The target is dethiobiotin synthetase from an unclassified Picosynechococcus.

Target sequence: MDYKTAYQYLSSQSSLSDRRSFLALLEQRQAPIPGQVTNILLTLKAIYQHVEGLDSIDRGLAQMLFRLAYDSRQYYEAGKREGANWPPLLNEDLSRIAQGVNNILSNQWLDA

Starting nanobody, numbered sequentially along the chain: QVQLVESGGGLVQPGGSLRLSCAASGSTSNIHLMGWYRQAPGEQRESVASMNKRGRAYYADSVKGRFTISRDNAKNTVALQMNSLKPEDTAVYYCHALSEYRGILEDYWGQGTQVTVSS

Backbone model:
């Protein structure tokens, strides 16, 4: 997966305007589409492999990473308080996504 | 702004070897990553191997132990030594470079070189 493709995929999955994106589904208290979490995790790994060793990243990438790690968790926790029917593994999946984001920002790949 | 020229593709028998080379020209001072992708007919382009300017290499699982990437930062060249070739390695191989300037990254592609592994 090249950098442009990885960047565009994270942009699409962190966009609330696409109502079937990962983030939009969580905002709507709906389960992710099958394969979405796996593809996000693979894409975060690809981003890491491309930017590893650099001292900076662009602000657009930083915002997408923040949305995927932070906003996704906020929607999950709000939905949990509202009684949303979340998939059993979604809590763990969000932790894996946050670890991928932290790996990119810390320039060190650690498995969750 | 970056131009990539590949060489070294061809037809080989299973178990054979090939060495691909790629030279970058133009605005080469900002090249962070160089590597190789491949695409078989009807398939998506996939990463094969890459190396950043600090020497950190990444390989697809399907080529580990058989392929070796090397890079000369001074000459802005990257090479792929492909050993123990299998029919599933048949594809067009593309040189890839990723430039970085103040956090902004941009992909560059060669035109591709055909590698065919057939008995």
């Amino acid at each position: 997966m090249d950098y442009k493709t990885a960047y565009q995929y994270l942009s699409s999955q962190s966009s609330l305007s696409d109502r079937r994106s990962f983030l939009a589904l969580l905002e709507q208290r709906q389960a992710p589409i099958p394969g979405q979490v796996t593809n996000i995790l693979l894409t975060l790994k690809a981003i890491y492999q491309h930017v590893e060793g650099l001292d900076s990243i662009d602000r657009g990438l930083a915002q997408m990473l923040f949305r995927l790690a932070y906003d996704s968790r906020q929607y999950y926790e709000a939905g949990k308080r509202e009684g949303a029917n979340w998939p059993p593994l979604l809590n763990e999946d969000l932790s894996r996504i946050a670890q991928g984001v932290n790996n990119i920002l810390s320039n060190q790949w650690l498995d969750a | 702004q970056v131009q990539l020229v590949e060489s070294g593709g061809g037809l080989v028998q299973p178990g054979g070897s090939l060495r691909l080379s790629c030279a970058a020209s133009g605005s080469t001072s900002n090249i962070h990553l160089m590597g190789w992708y491949r695409q078989a007919p009807g398939e998506q382009r996939e990463s094969v191997a890459s190396m950043n300017k600090r020497g950190r290499a990444y390989y697809a699982d399907s080529v580990k132990g058989r392929f070796t990437i090397s890079r000369d930062n001074a000459k802005n060249t990257v090479a792929l030594q492909m050993n123990s070739l299998k029919p599933e390695d048949t594809a067009v191989y593309y040189c890839h470079a990723l430039s970085e300037y103040r956090g902004i990254l941009e992909d560059y592609w060669g035109q591709g070189t055909q590698v065919t592994v057939s008995s």

All structures and outcomes here were computed rather than measured, with each effect judged by comparing the scores of predicted interfaces.

## Trial 1

Y58F/E100G/L105R was predicted to weaken binding greatly relative to the starting design, the first incumbent. In CDR2, Y58 had rested on target Q49 and hydrogen-bonded to target E52. In CDR3, E100 had lain against target L54, and L105 against target Y3 and L54. The variant could not be placed reliably, and no one edit could be blamed.

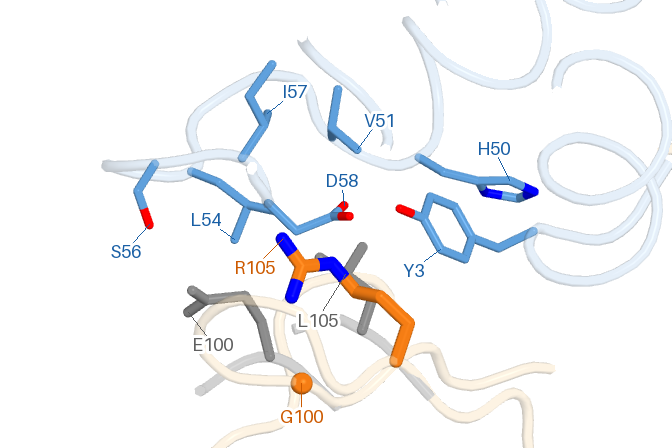
Binder edits L105R and E100G near target Y3, H50 and L54, with old side chains gray, new ones orange and target residues blue. Throughout, dashed lines are the polar contacts of just the one model drawn; the description keeps to bonds found in a majority of the models.

## Trial 2

E100Y was computed to be strongly unfavorable. The tyrosine kept the contact with target L54 and added a hydrogen bond to target S56, but binder D107 lost its bond to the backbone of target Y3. The bulky ring may have disturbed how CDR3 sat.

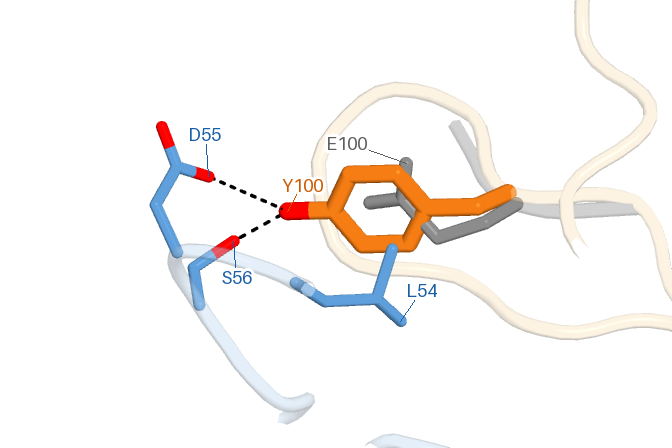
Binder edit E100Y beside target L54, D55 and S56.

## Trial 3

N52Y was far inferior by the score. This CDR2 asparagine had hydrogen-bonded to the backbone of target E52. The tyrosine bonded instead to the E52 side chain and the backbone of target Q49, and lay against both residues. The added contacts did not account for the decline, though the original backbone bond may have mattered more.

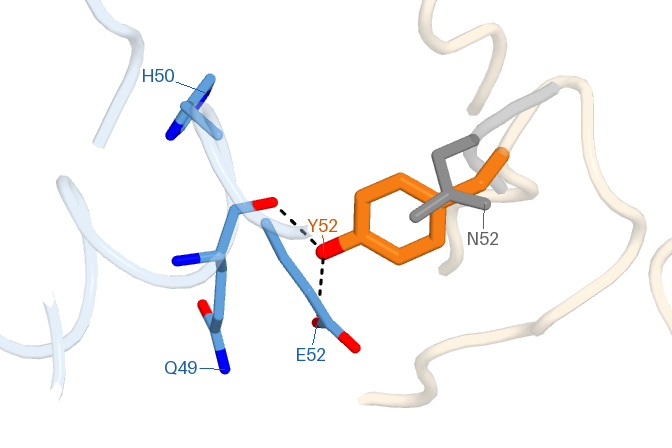
Binder edit N52Y with target Q49, H50 and E52.

## Trial 4

D107G was predicted to weaken binding sharply, and left the binding mode uncertain. Binder D107 had sat close to the like charge of target D2, but it also nestled against D2 and Y3 and hydrogen-bonded to the backbone of Y3 and K4. A carboxylate suits exposed backbone NH groups at the start of a helix, and that anchoring probably outweighed the repulsion.

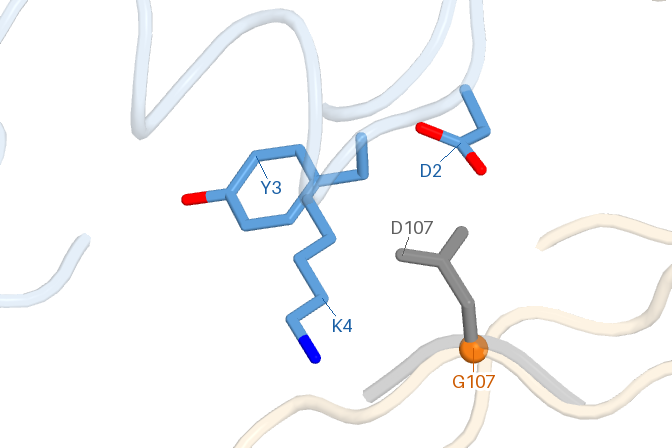
Binder edit D107G, laid onto the earlier pose, with target D2, Y3 and K4.

## Trial 5

H32N/R54F/I104T was computed to be highly unfavorable. H32 in CDR1 had bonded to the backbone of target H50 and E52 and leaned on target L54. R54 in CDR2 had bonded to the backbone of target G53, while I104 in CDR3 only grazed target D58. No dependable pose emerged. Disrupted backbone bonds were a plausible cause, but the edits could not be separated.

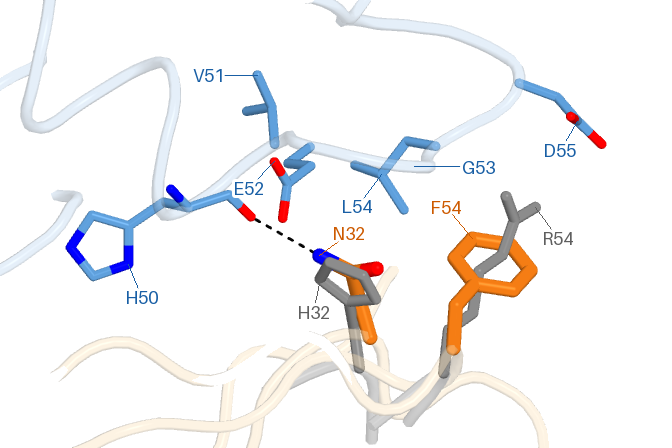
Binder edits H32N and R54F along target H50 to D55.

## Trial 6

By the score, L33D was much inferior. The CDR1 leucine had rested on target H50, and with aspartate the model found no convincing arrangement. A charge in this sheltered spot was probably costly to strip of water.

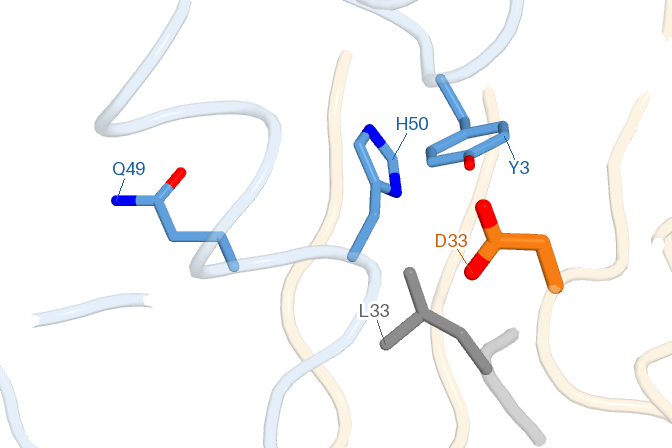
Binder edit L33D near target Y3, Q49 and H50.

## Trial 7

L105R, now alone, was predicted to weaken binding severely. Leucine had given target Y3 and L54 a nonpolar partner, a role that a long, charged arginine presumably filled poorly. The pose again became unreliable, so this edit by itself could have explained trial 1.

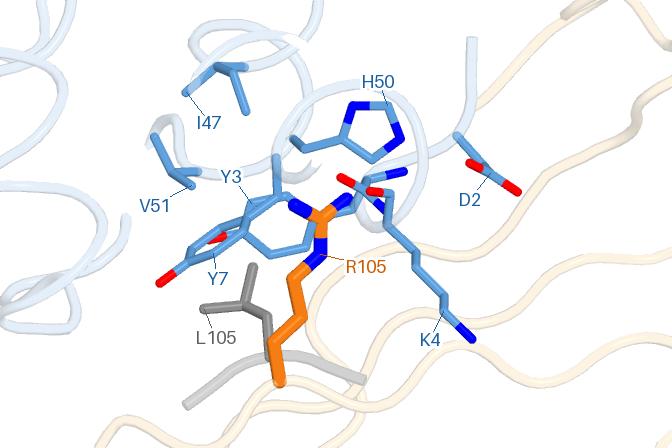
Binder edit L105R, laid onto the earlier pose, near target Y3, H50 and V51.

## Trial 8

L33G/L98Y/D107E was predicted to strengthen binding, and the variant became the incumbent. G33 gave up the leucine's contact with target H50. In CDR3, L98 had touched target Y3 and H50, whereas Y98 lay on H50 and bonded to its backbone. E107 retained the bonds to the backbone of target Y3 and K4, still near target D2.

Elsewhere, binder H32 lost its bond to the H50 backbone, and binder L105 left target L54, now lying against Y3, H50 and V51. The gain belonged to the three edits as a set.

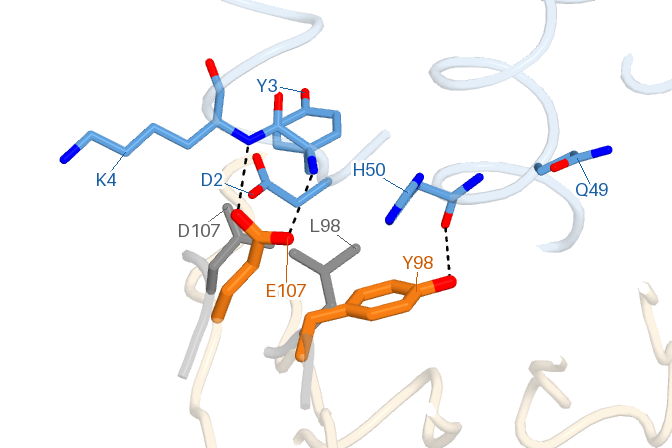
Binder edits D107E and L98Y with target D2, Y3, K4 and H50.

## Trial 9

R54Y/L105F/E107Q was far inferior to the new incumbent by the score, with no trustworthy placement. It replaced the arginine bonded to the backbone of target G53, enlarged the leucine against target Y3, H50 and V51, and neutralized the carboxylate at the Y3 and K4 backbone. Any relief from repulsion with target D2 did not rescue the combination.

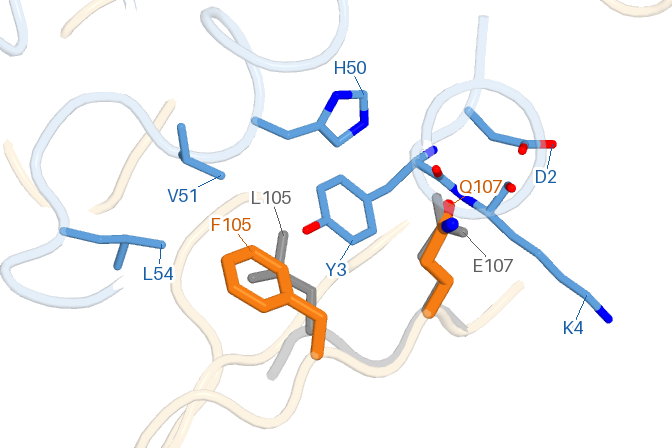
Binder edits L105F and E107Q, laid onto the earlier pose, near target D2, Y3, K4 and H50.

## Trial 10

The computed effect of H32N/Y58T/Y98L was very unfavorable. Binder H32 had bonded to the backbone of target E52 and covered G53 and L54, while Y58 had rested on target Q49 and Y98 on target H50. All three rings went at once and the pose was left in doubt, so their separate contributions stayed unknown.

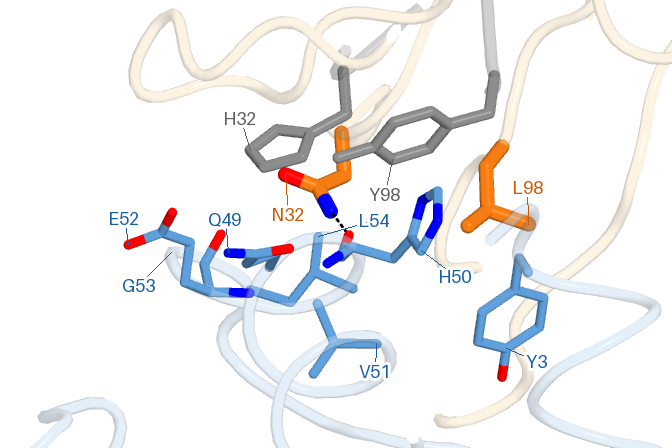
Binder edits H32N and Y98L along target Q49 to L54.

## Trial 11

Y58G was predicted to weaken binding substantially. The tyrosine had lain on target Q49, and glycine made no lasting contact. A salt bridge from binder R56 to target E52, present in the starting design, returned but did not compensate. The ring's surface probably mattered, although glycine may also have loosened the strand.

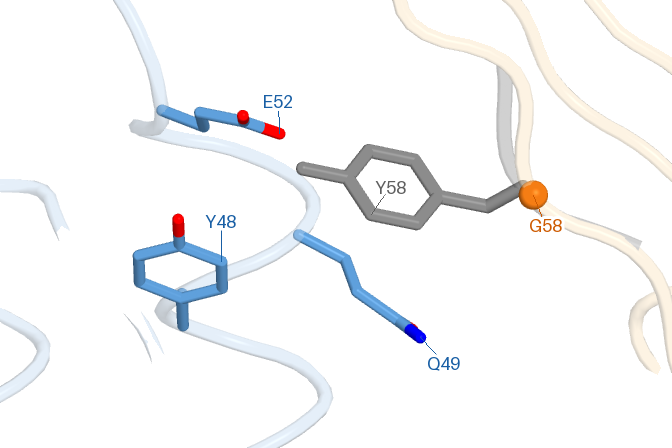
Binder edit Y58G facing target Y48, Q49 and E52.

## Trial 12

Y98A was superior by the score and was carried forward as the incumbent. Alanine gave up both the contact with target H50 and the bond to its backbone, and had no persistent partner of its own. Elsewhere, binder R54 gained a salt bridge with target D55. Less bulk at 98 may have let the surrounding loops settle better, and the tyrosine was evidently not needed to keep the gain of trial 8.

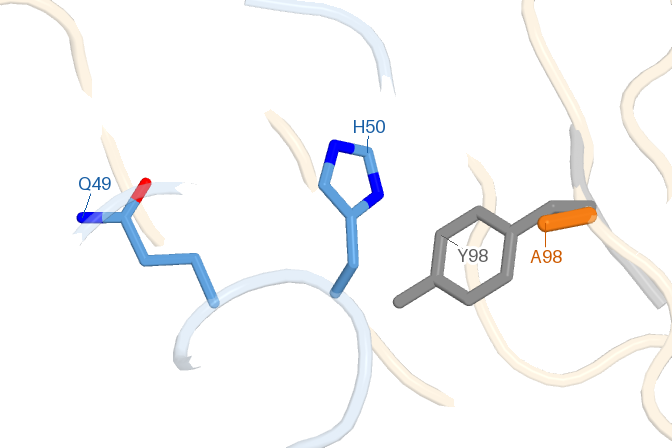
Binder edit Y98A beside target Q49 and H50.

## Trial 13

Y58M/R102N/G103L was computed to be deeply unfavorable, and gave no well-defined complex. Methionine replaced the ring on target Q49. In CDR3, R102 had only brushed target S56 and I57, and G103 had skimmed those residues along with target Y3 and D58. Leucine could have strained a turn suited to glycine, but that edit was not isolated.

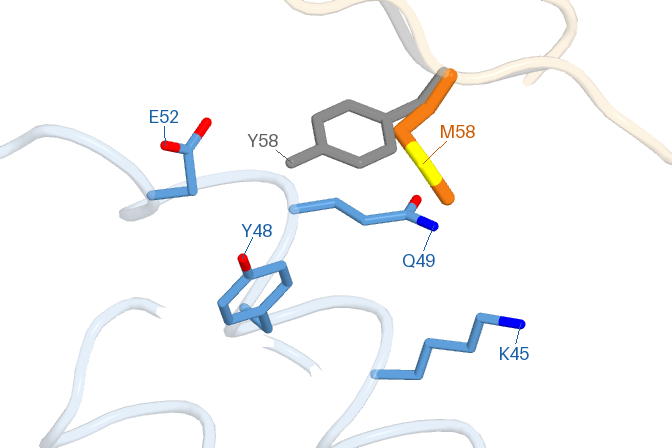
Binder edit Y58M, laid onto the earlier pose, near target Y48, Q49 and E52.

## Trial 14

Predicted binding was much weaker with Y58Q/R102N/E107I, and the docking was uncertain. Besides altering the peripheral R102, the edits removed the ring from target Q49 and put a side chain incapable of hydrogen bonding at the backbone of target Y3 and K4. The glycine variants at 58 and 107 suggested that either loss could have contributed.

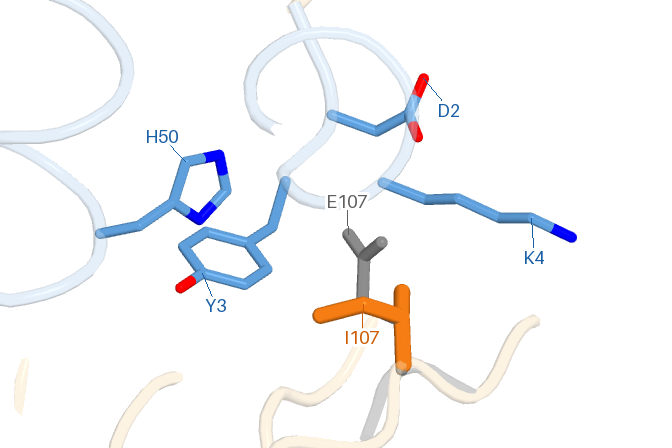
Binder edit E107I, laid onto the earlier pose, with target D2, Y3 and K4.

## Trial 15

N52Y, tried on the current incumbent, was again far inferior by the score. The asparagine had bonded to both the backbone and side chain of target E52, whereas tyrosine lay against target Q49 and H50, and the nanobody shifted. Binder H32 lost its hold on target E52 and G53, and binder R54 lost its bridge to target D55, although binder R56 gained one to E52. In both backgrounds, the ring seemed too large to keep asparagine's close approach to the backbone.

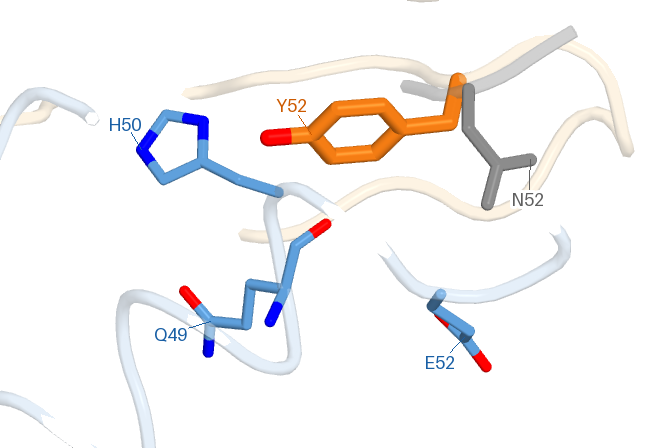
Binder edit N52Y against target Q49, H50 and E52.

## Trial 16

A98L/E100Q/E107D was predicted to weaken binding considerably. L98 regained the contacts with target Y3 and H50, Q100 stayed on target L54 and added a bond to the backbone of target S56, and D107 made the same contacts as glutamate. However, binder L105 moved from target H50 back toward L54, and binder I104 came away from target D58. Renewed bulk at 98 may have displaced CDR3, though the other edits could not be excluded.

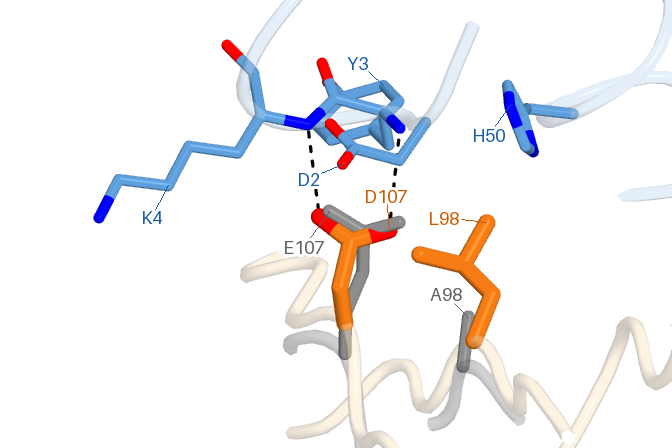
Binder edits E107D and A98L with target D2, Y3, K4 and H50.

## Trial 17

Y58F left predicted binding essentially unchanged, and the incumbent stayed. Phenylalanine kept the contact with target Q49 and extended it to Y48 and E52. Binder R56 gained a salt bridge to target E52 as binder R54 lost its own to target D55. Set beside Y58G, this suggested that the ring mattered and the hydroxyl was dispensable.

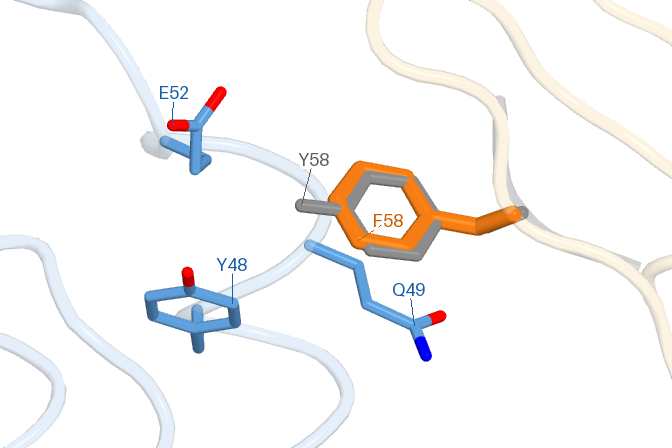
Binder edit Y58F against target Y48, Q49 and E52.

## The final design

The best design came from trial 12. It differed from the start by L33G/L98A/D107E, was far superior by the score, and had a confidently modelled interface.

Final sequence: QVQLVESGGGLVQPGGSLRLSCAASGSTSNIHGMGWYRQAPGEQRESVASMNKRGRAYYADSVKGRFTISRDNAKNTVALQMNSLKPEDTAVYYCHAASEYRGILEEYWGQGTQVTVSS

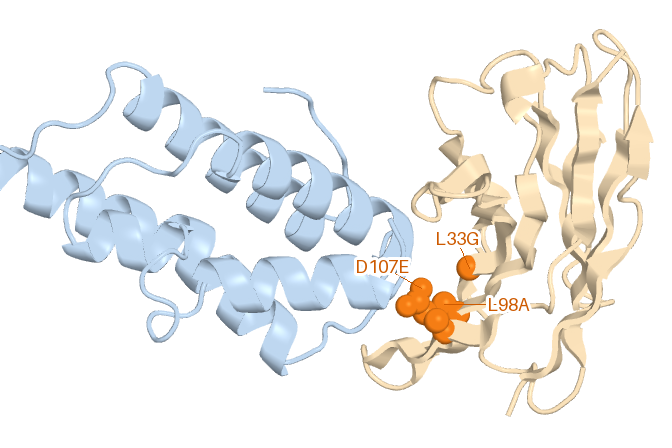
The final complex, with the target pale blue, the binder pale orange and side chains that differ from the start as orange spheres.

The predictions favored a binder that gripped the target's backbone in two places. At the target's N-terminus, they favored a carboxylate at binder 107 for Y3 and K4, despite nearby D2, though glutamate was never compared with aspartate on its own. The unedited framework residues Y37, S47 and W109 held target M1 and D2. Along the target's E52 to D55 loop, the favored partners were a compact asparagine at binder 52, together with H32 and R54, which were only edited in combinations.

Around these anchors, the predictions favored leucine at binder 105 against target Y3, H50 and V51, an aromatic ring at 58 on target Q49, and glutamate retained at 100 on target L54. Near target H50, small residues fared best: alanine at binder 98 and, less certainly, glycine at 33. They argued against aspartate at 33, arginine at 105, tyrosine at 52 or 100, and glycine at 58 or 107. Extra contacts brought no predicted benefit when they came at the expense of an existing backbone bond at either anchor.